A tyrosine on a β-strand, with two histidines on strands of the same site, gave this target its most distinctive landmark. The target was a CHRD domain-containing protein from a Solirubrobacterales bacterium, and the binder was a helical minibinder of 93 residues. Every structure and binding outcome described here was computed, and none was measured.

Target sequence: MPSRTYSVKMTGKAETPTGAPNGSASAVVTLHGKTDQVCWRFKNLKGVTDPTYAHIHKGASGTSGNIVVALSTGLNFLTKGCVASSSTLIKAIEANPHSYYVNIHSKKYTGGAVRAQL

Starting binder sequence: SLEKKIKQAASAAIVFLENAYRIKKDDKKAEKEAKKLAKELKKLLGVDEKELYKFIMKNRNIYKKQGQPLDEKNYKEFAKAFKKLVKKLRKKK

Backbone model:
Amino acid sequence: MPSRTYSVKMTGKAETPTGAPNGSASAVVTLHGKTDQVCWRFKNLKGVTDPTYAHIHKGASGTSGNIVVALSTGLNFLTKGCVASSSTLIKAIEANPHSYYVNIHSKKYTGGAVRAQL
Amino acid sequence: SLEKKIKQAASAAIVFLENAYRIKKDDKKAEKEAKKLAKELKKLLGVDEKELYKFIMKNRNIYKKQGQPLDEKNYKEFAKAFKKLVKKLRKKK
């Protein structure tokens, strides 16, 4: 099963409630169906001070949803990495990527600083 | 492989704990959902669901702090302890 990669531009305006007003970042999210991993990389973080968590959530544009993948979860914010997931979830995201979003939380914007649909 | 299944289960437990105790913070609903998760993880791991439930619930306080990053040590300690538990439970047979 080939991997699927989503390259997206995250903004504060995409968050609900609205995140960092001048916030942006580039994200590359790769779903590895063969190894059941989700990998991510963030670049060009602008206007995102003191980032805390990064996740994939299930939620349509303009809505907030539950975490489905925990990307960066430790004290030290990680701009890249890979985590284990399931083939079921990976297939669900691949079937309807626009129903899922990647985001970065910050100390100021605890509900999310920047976000993009996949 | 068993190692892959353990990593998948630990990741699912962390996602559950963050949703249930960091974001939603509804303890009654979380306890019911943790029982459901333990049953699902039993199917994946072939180990006692009551022991899985007890372990998940024992660790819930790590995830109750909303808006603050977890201590990386606690996150890694959860995953390590979860792996040890699963291996112990599979050897009891």

In the starting model, the binder's first helix ran from the target's Asp36, past its Ile67, Val68 and Val69, to its Tyr53 and His55. A binder loop also reached Tyr53. Each mutant was compared with the template, meaning the best design up to that point.

## Mutant 1: positions 8 and 15

Per the model, Gln8Asn/Val15Leu probably impaired recognition of the target severely. In the binder's first helix, Gln8 had hydrogen-bonded to the target's Asp36 and Ser85 backbone, while Val15 had rested against the target's Ile67, Val68 and Val69. The mutant could not be placed reliably. Asparagine may have been too short to reach, or leucine too long to fit. The template was kept.

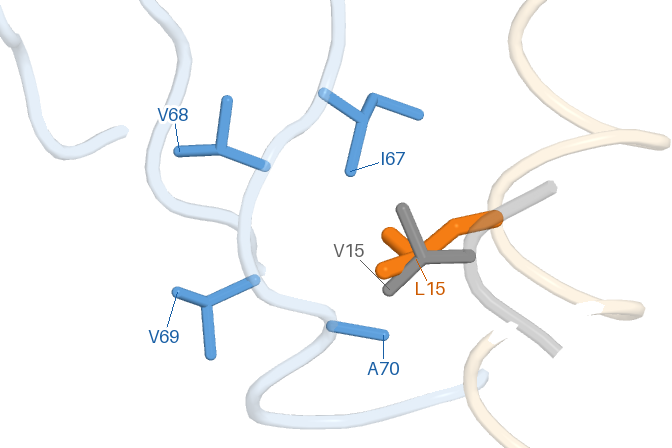
Val15Leu is shown with the old side chain in gray, the new one in orange and the target's Ile67, Val68, Val69 and Ala70 in blue. Each close-up shows one of several predicted models, with close polar atoms joined by dashes; the description keeps to bonds found in a majority of the models.

## Mutant 2: positions 15 and 22

The binder received Val15Leu/Arg22His, and the predicted outcome was a steep decline in binding. Arg22, late in the first helix, had both lain against the target's Tyr53 and hydrogen-bonded to it, which the shorter histidine might not manage. No dependable complex emerged, and the mutant was dropped. Leu15 had now appeared in two such mutants, suggesting a tight space there, though it was never tested alone.

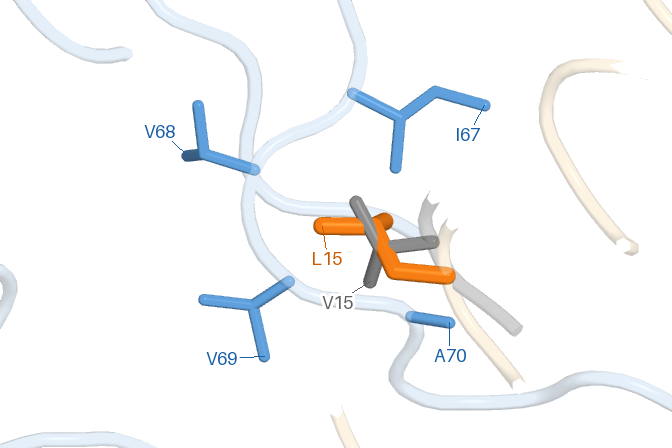
Val15Leu is shown beside the target's Ile67, Val68, Val69 and Ala70.

## Mutant 3: positions 11 and 18

Ser11Phe/Glu18Tyr gave a binder modelled as far looser than the template. Ser11 had formed a hydrogen bond with the backbone of the target's Ala84, and Glu18 with the target's His55. The model found no convincing arrangement for the mutant. Two large rings on the helix's binding face plausibly caused crowding, besides removing the original polar groups. Neither change was retained.

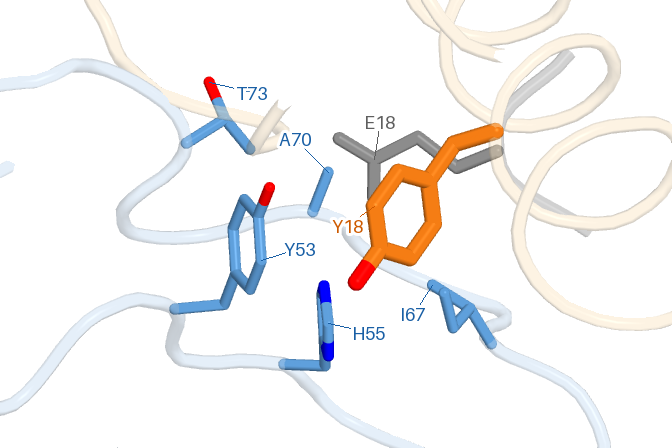
Glu18Tyr is shown near the target's Tyr53, His55 and Ile67, with the mutant laid onto the template's pose.

## Mutant 4: positions 19 and 68

With Asn19Asp/Gln68Glu, predicted binding went down sharply. The binder's Asn19 had touched the target's Asn66 and Ile67 and hydrogen-bonded to the Ile67 backbone. Its loop residue Gln68 had bonded to the target's Tyr53 through its own backbone, which glutamate could also do. The mutant's placement was uncertain. An amide can donate a hydrogen bond and a carboxylate cannot, so Asp19 was the likelier cause. The template stood.

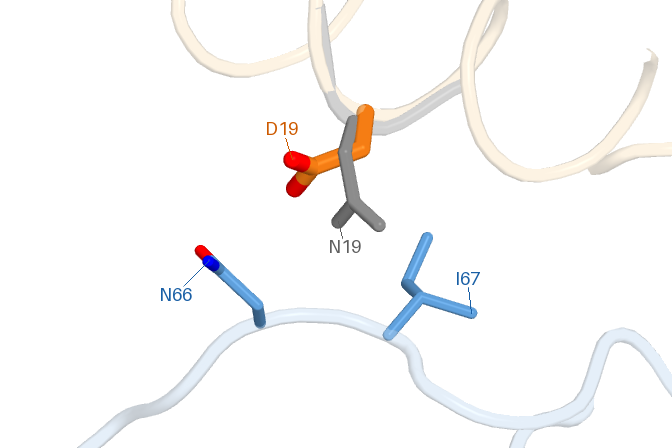
Asn19Asp is shown by the target's Asn66 and Ile67, with the mutant superposed on the template's pose.

## Mutant 5: positions 8 and 69

Gln8Arg/Pro69Ala seemed, in the prediction, to hurt binding. Arg8 lost glutamine's hydrogen bonds and only grazed the target's Ala84, Ser85 and Ser86. It made no salt bridge with the target's Asp36, despite the complementary charge. In the binder's loop, Pro69 had leaned on the target's Thr52, whereas alanine merely brushed the target's Leu75. Either loss could have mattered, and both changes were discarded.

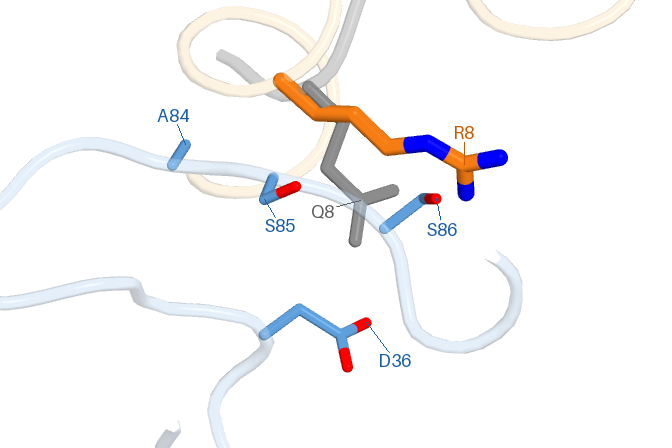
Gln8Arg is shown with the target's Asp36, Ala84, Ser85 and Ser86.

## Mutant 6: positions 7 and 22

Applied to this binder, Lys7Ala/Arg22Phe was predicted to be beneficial. Position 7 had only glancing contact with the target's Ala84, before and after. Phe22 gave up arginine's hold on the target's Tyr53 and found no consistent partner in this model.

The gains lay elsewhere. The binder's Ser11 settled against Ala84, its Pro69 against Tyr53, and its Leu70 backbone hydrogen-bonded to Tyr53, while its Asn19 left the target's Asn66. Removing arginine may have let the loop close on the tyrosine, but the two changes were not separated. This mutant became the template.

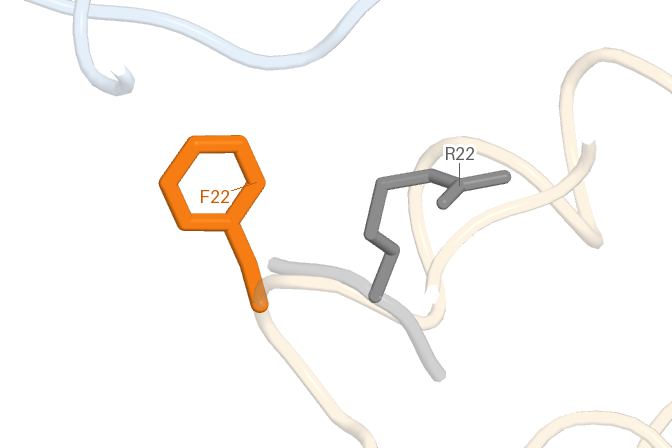
Arg22Phe is shown with the old binder laid onto the new pose and no target residue near enough to draw.

## Mutant 7: positions 4 and 19

By the model's account, Lys4Arg/Asn19Val probably weakened recognition greatly. The binder's Lys4 had lain against the target's Asp36 in a salt bridge, and Asn19 had bonded to the backbone of the target's Ile67. No trustworthy complex was obtained. Arginine preserved the positive charge, whereas valine, like aspartate earlier, could not donate a side-chain hydrogen bond. That pointed tentatively to position 19. The template was unchanged.

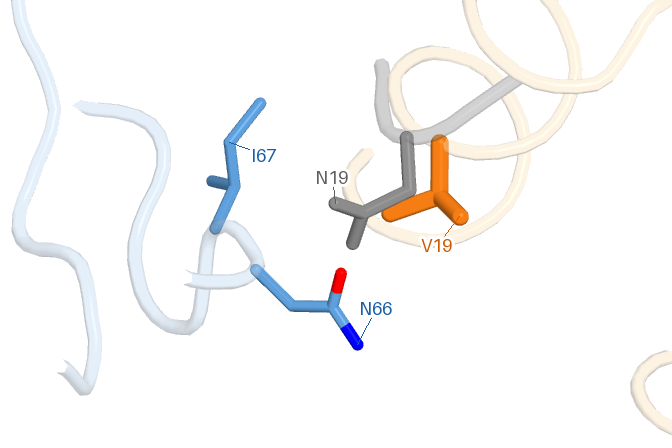
Asn19Val is shown next to the target's Asn66 and Ile67, with the mutant overlaid on the template's pose.

## Mutant 8: positions 15 and 70

Val15Tyr/Leu70Ile was introduced, and the computed result was a large decline in binding. The mutant had no credible placement and was set aside. Tyrosine was probably too bulky for the spot where Val15 met the target's residues 67 to 69, consistent with the leucine mutants. The binder's Leu70 had bonded to the target's Tyr53 through its backbone, which β-branched isoleucine might also have disturbed.

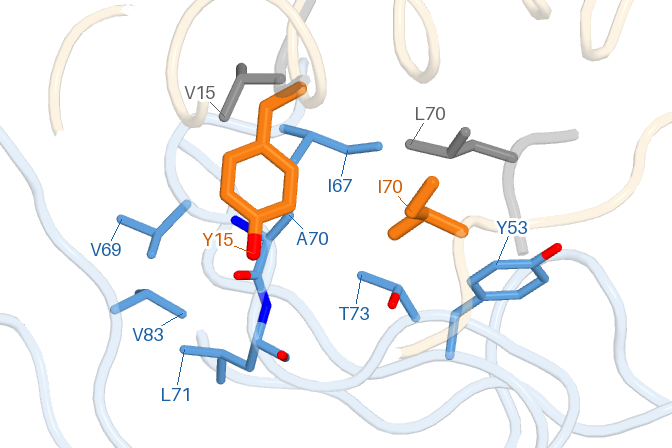
Val15Tyr/Leu70Ile is shown among target residues including Tyr53, Ile67, Val69 and Thr73, with the mutant laid onto the template's pose.

## Mutant 9: positions 21 and 72

Tyr21Leu/Glu72Ser produced a binder predicted to be about as tight as the template. Neither residue at position 21, in the first helix, engaged the target consistently. The loop's Glu72 had skimmed the target's Thr73, Gly74 and Asn76, and serine still skimmed Thr73 and Asn76. Little was apparently at stake at these peripheral positions, and the template was retained.

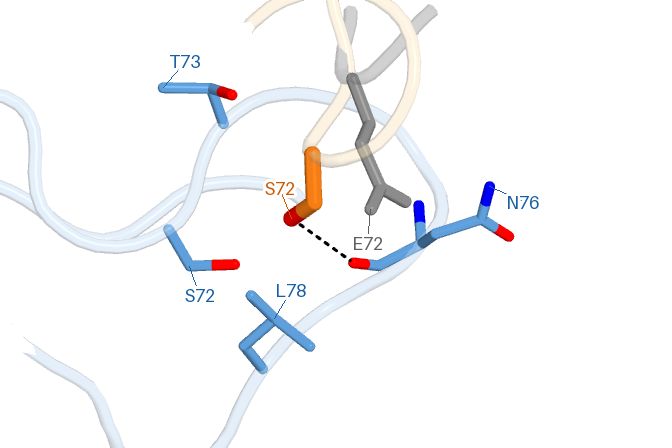
Glu72Ser is shown near the target's Ser72, Thr73, Asn76 and Leu78.

## Mutant 10: positions 7 and 75

Under Ala7Lys/Tyr75Lys, modelled binding fell a long way. The binder adopted a different pose, in which the restored Lys7 brushed the target's Asn76 instead of Ala84. Tyr75, in the binder's fourth helix, had lightly touched the target's Thr73, and its replacement made only faint contact with the target's Tyr53, Thr73 and Leu75. Such marginal contacts did not explain so large a loss. The mutant was not carried forward.

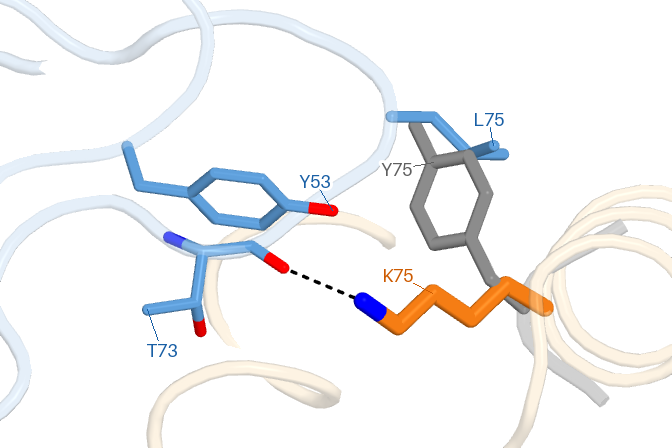
Tyr75Lys is shown with the target's Tyr53, Thr73 and Leu75, the old binder being laid onto the new pose.

## Mutant 11: positions 21 and 75

Tyr21Lys/Tyr75Asn appeared to hurt predicted binding badly. The binder's position 21 remained out of steady contact. Asn75 gained a hydrogen bond to the target's Tyr53, but the whole binder had shifted, and that bond evidently did not compensate. Both mutants lacking Tyr75 had changed pose, so its ring may have helped to shape or orient the binder. The template stayed.

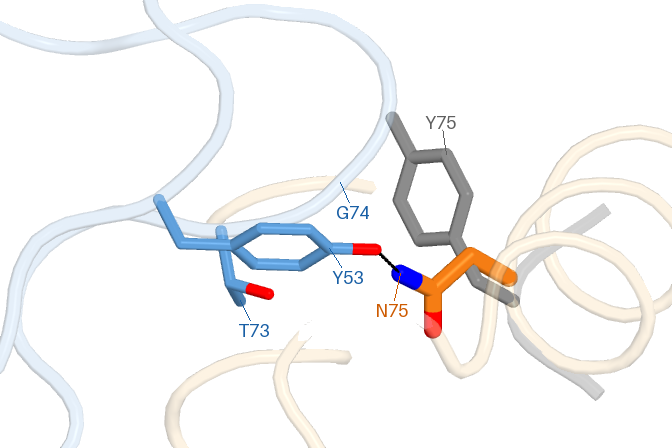
Tyr75Asn is shown with the target's Tyr53, Thr73 and Gly74, the old binder being superposed on the new pose.

## Mutant 12: positions 18 and 72

Glu18Lys/Glu72Ala was predicted to be highly detrimental to binding. In the template, Glu18 lay against the target's Tyr53 and hydrogen-bonded to His55, while Glu72 was peripheral. The model could not settle on a complex for the mutant. Since the binder's position 72 had tolerated serine, the charge reversal at 18 was the stronger suspect: lysine cannot accept a hydrogen bond from histidine. Both changes were dropped.

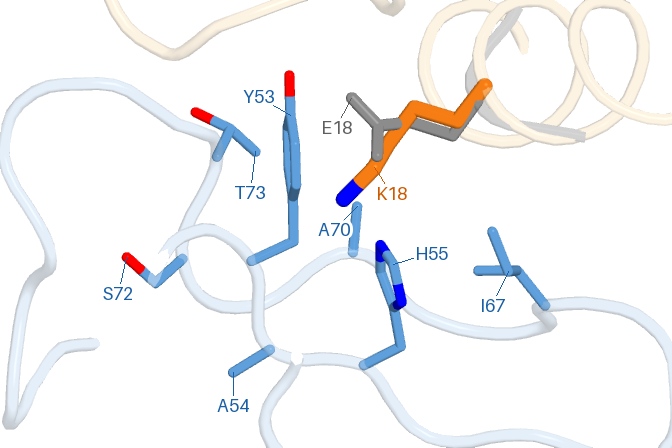
Glu18Lys is shown among target residues including Tyr53, His55 and Thr73, with the mutant overlaid on the template's pose.

## Mutant 13: positions 18 and 75

According to the model, Glu18Arg/Tyr75Trp probably damaged recognition heavily. Again no reliable arrangement was found. Arginine removed the carboxylate that had bonded to the target's His55, and tryptophan enlarged the binder's ring beside the target's Thr73. Both positions had featured in earlier losses, so their shares could not be apportioned. The template was kept.

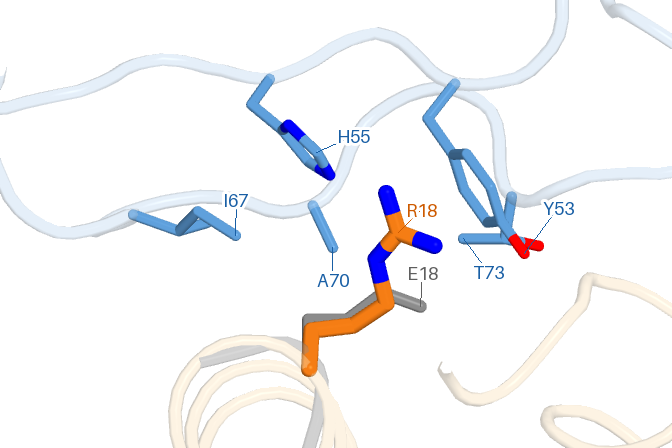
Glu18Arg is shown near the target's Tyr53, His55 and Thr73, with the mutant laid onto the template's pose.

## Mutant 14: positions 11 and 25

The binder was given Ser11Gln/Lys25Tyr, and the predicted outcome was an improvement. Ser11 had touched the target's Ala84 and bonded to its backbone. Gln11 still lay against Ala84 but hydrogen-bonded to the backbone of the target's Ala70, so its extra length apparently let it span two strands. The binder's loop position 25 had no lasting contact either way, making Gln11 the likelier, though unproven, contributor. Both changes entered the template.

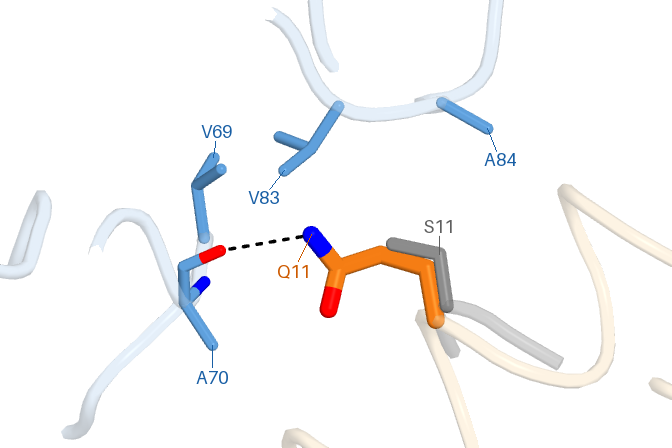
Ser11Gln is shown with the target's Val69, Ala70, Val83 and Ala84.

## Mutant 15: positions 8 and 11

Gln8Glu/Gln11Asn yielded a binder computed to be looser than the template. Glu8 rested on the target's Ser85 and Ser86, but lost glutamine's hydrogen bonds and put a negative charge close to the target's Asp36. Asn11 bonded to the target's Ala84 backbone, as serine had, instead of reaching Ala70. Repulsion and shorter reach were both plausible causes, and the template kept its glutamines.

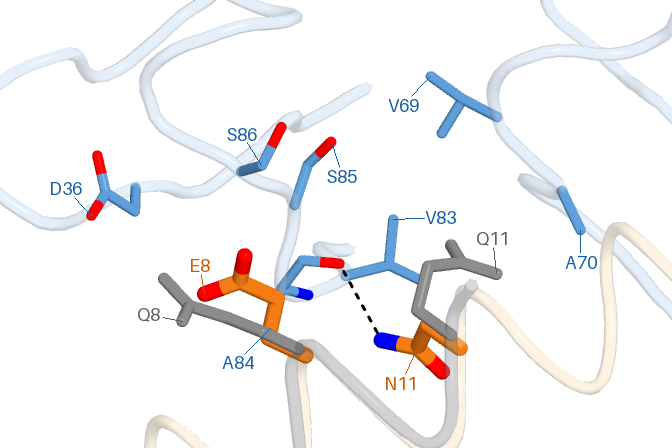
Gln8Glu/Gln11Asn is shown among target residues including Asp36, Ala70, Ala84 and Ser85.

## Mutant 16: positions 71 and 72

With Asp71Gly/Glu72Arg, predicted binding went up. In the binder's loop, Asp71 had grazed the target's Tyr53 and residues 73 to 75, and Glu72 had, in this template, hydrogen-bonded to the target's Asn76. The new residues only brushed the target's Leu75.

Other binder residues moved in, however. Glu18 gained a hydrogen bond to the target's Thr73, Leu70 settled against that threonine, and Tyr75 met the target's Val83, although Gln8 lost its bond to Asp36. Glycine's flexibility or the removal of two negative charges may have allowed the loop to reseat. This mutant became the template.

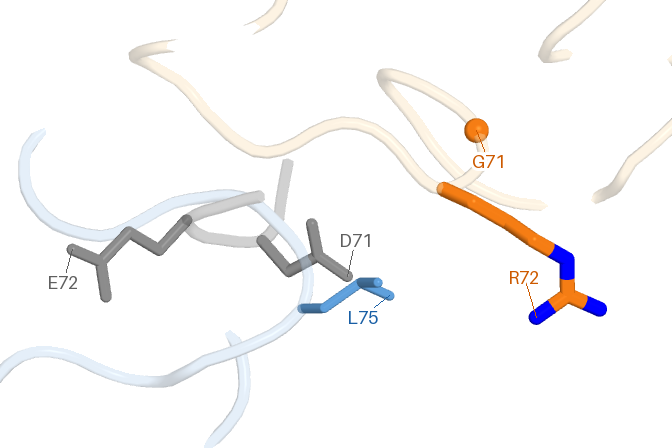
Asp71Gly/Glu72Arg is shown by the target's Leu75, with the old binder laid onto the new pose.

## Mutant 17: positions 15 and 18

Val15Ala/Glu18Gln seemed to hurt modelled binding severely. The binder took a different pose. Ala15 left the target's residues 67 to 69 and only skimmed Thr73 and Val83. Gln18 lay against the target's Ala70 and Thr73, without glutamate's hydrogen bonds to His55 and Thr73. Alanine may have underfilled valine's place, and a neutral amide may have been a poor substitute for the carboxylate. Neither change was kept.

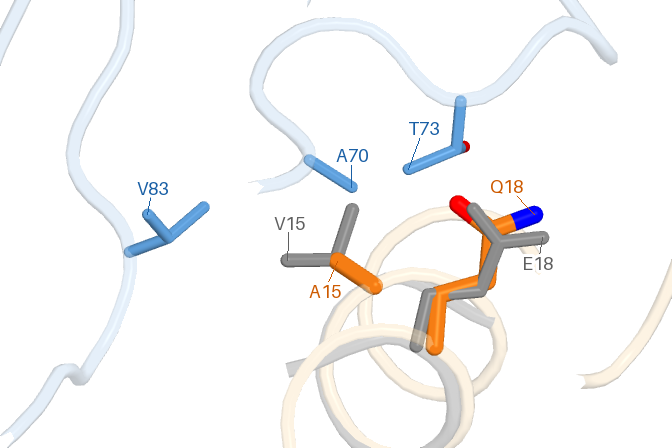
Val15Ala/Glu18Gln is shown with the target's Ala70, Thr73 and Val83, the old binder being superposed on the new pose.

## The final design

The best design was mutant 16, which carried Lys7Ala/Ser11Gln/Arg22Phe/Lys25Tyr/Asp71Gly/Glu72Arg. It was predicted to bind far better than the starting design, with a confidently modelled interface. In this complex the binder's Phe22, initially without a partner, lay against the target's Tyr53, His55 and His105.

Final binder sequence: SLEKKIAQAAQAAIVFLENAYFIKYDDKKAEKEAKKLAKELKKLLGVDEKELYKFIMKNRNIYKKQGQPLGRKNYKEFAKAFKKLVKKLRKKK

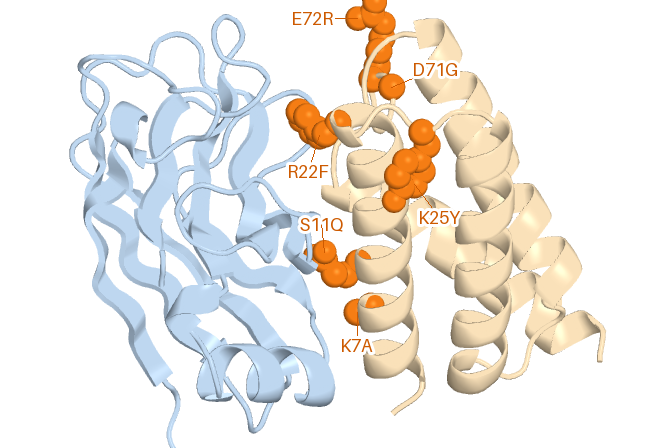
The whole final complex is shown with the target in pale blue, the binder in pale orange and the side chains that differ from the start as orange spheres.

## What the target wanted

Because every mutant carried two changes, these preferences remained inferences. At the centre of the first helix, the predictions favored valine at binder position 15, sized to the target's Ile67, Val68 and Val69. Beside it they favored glutamate at 18, for the target's His55 and Thr73, and asparagine at 19, for the Ile67 backbone. Earlier in the helix, the favored design had lysine at 4 opposite the target's Asp36, and glutamines at 8 and 11 reaching the backbones of the target's Ser85 and Ala70.

Toward the other end, the predictions favored phenylalanine at binder position 22 and proline at 69 around the target's Tyr53, with leucine at 70 and tyrosine at 75 against its Thr73. The binder's Gly71 and Arg72 accompanied this arrangement while making little contact themselves.

The predictions argued against a larger or smaller side chain at binder position 15, losing the carboxylate at 18 or the amide at 19, and replacing the tyrosine at 75. They also disfavored shortening either glutamine or putting a charge at 8, where an acid faced the target's Asp36.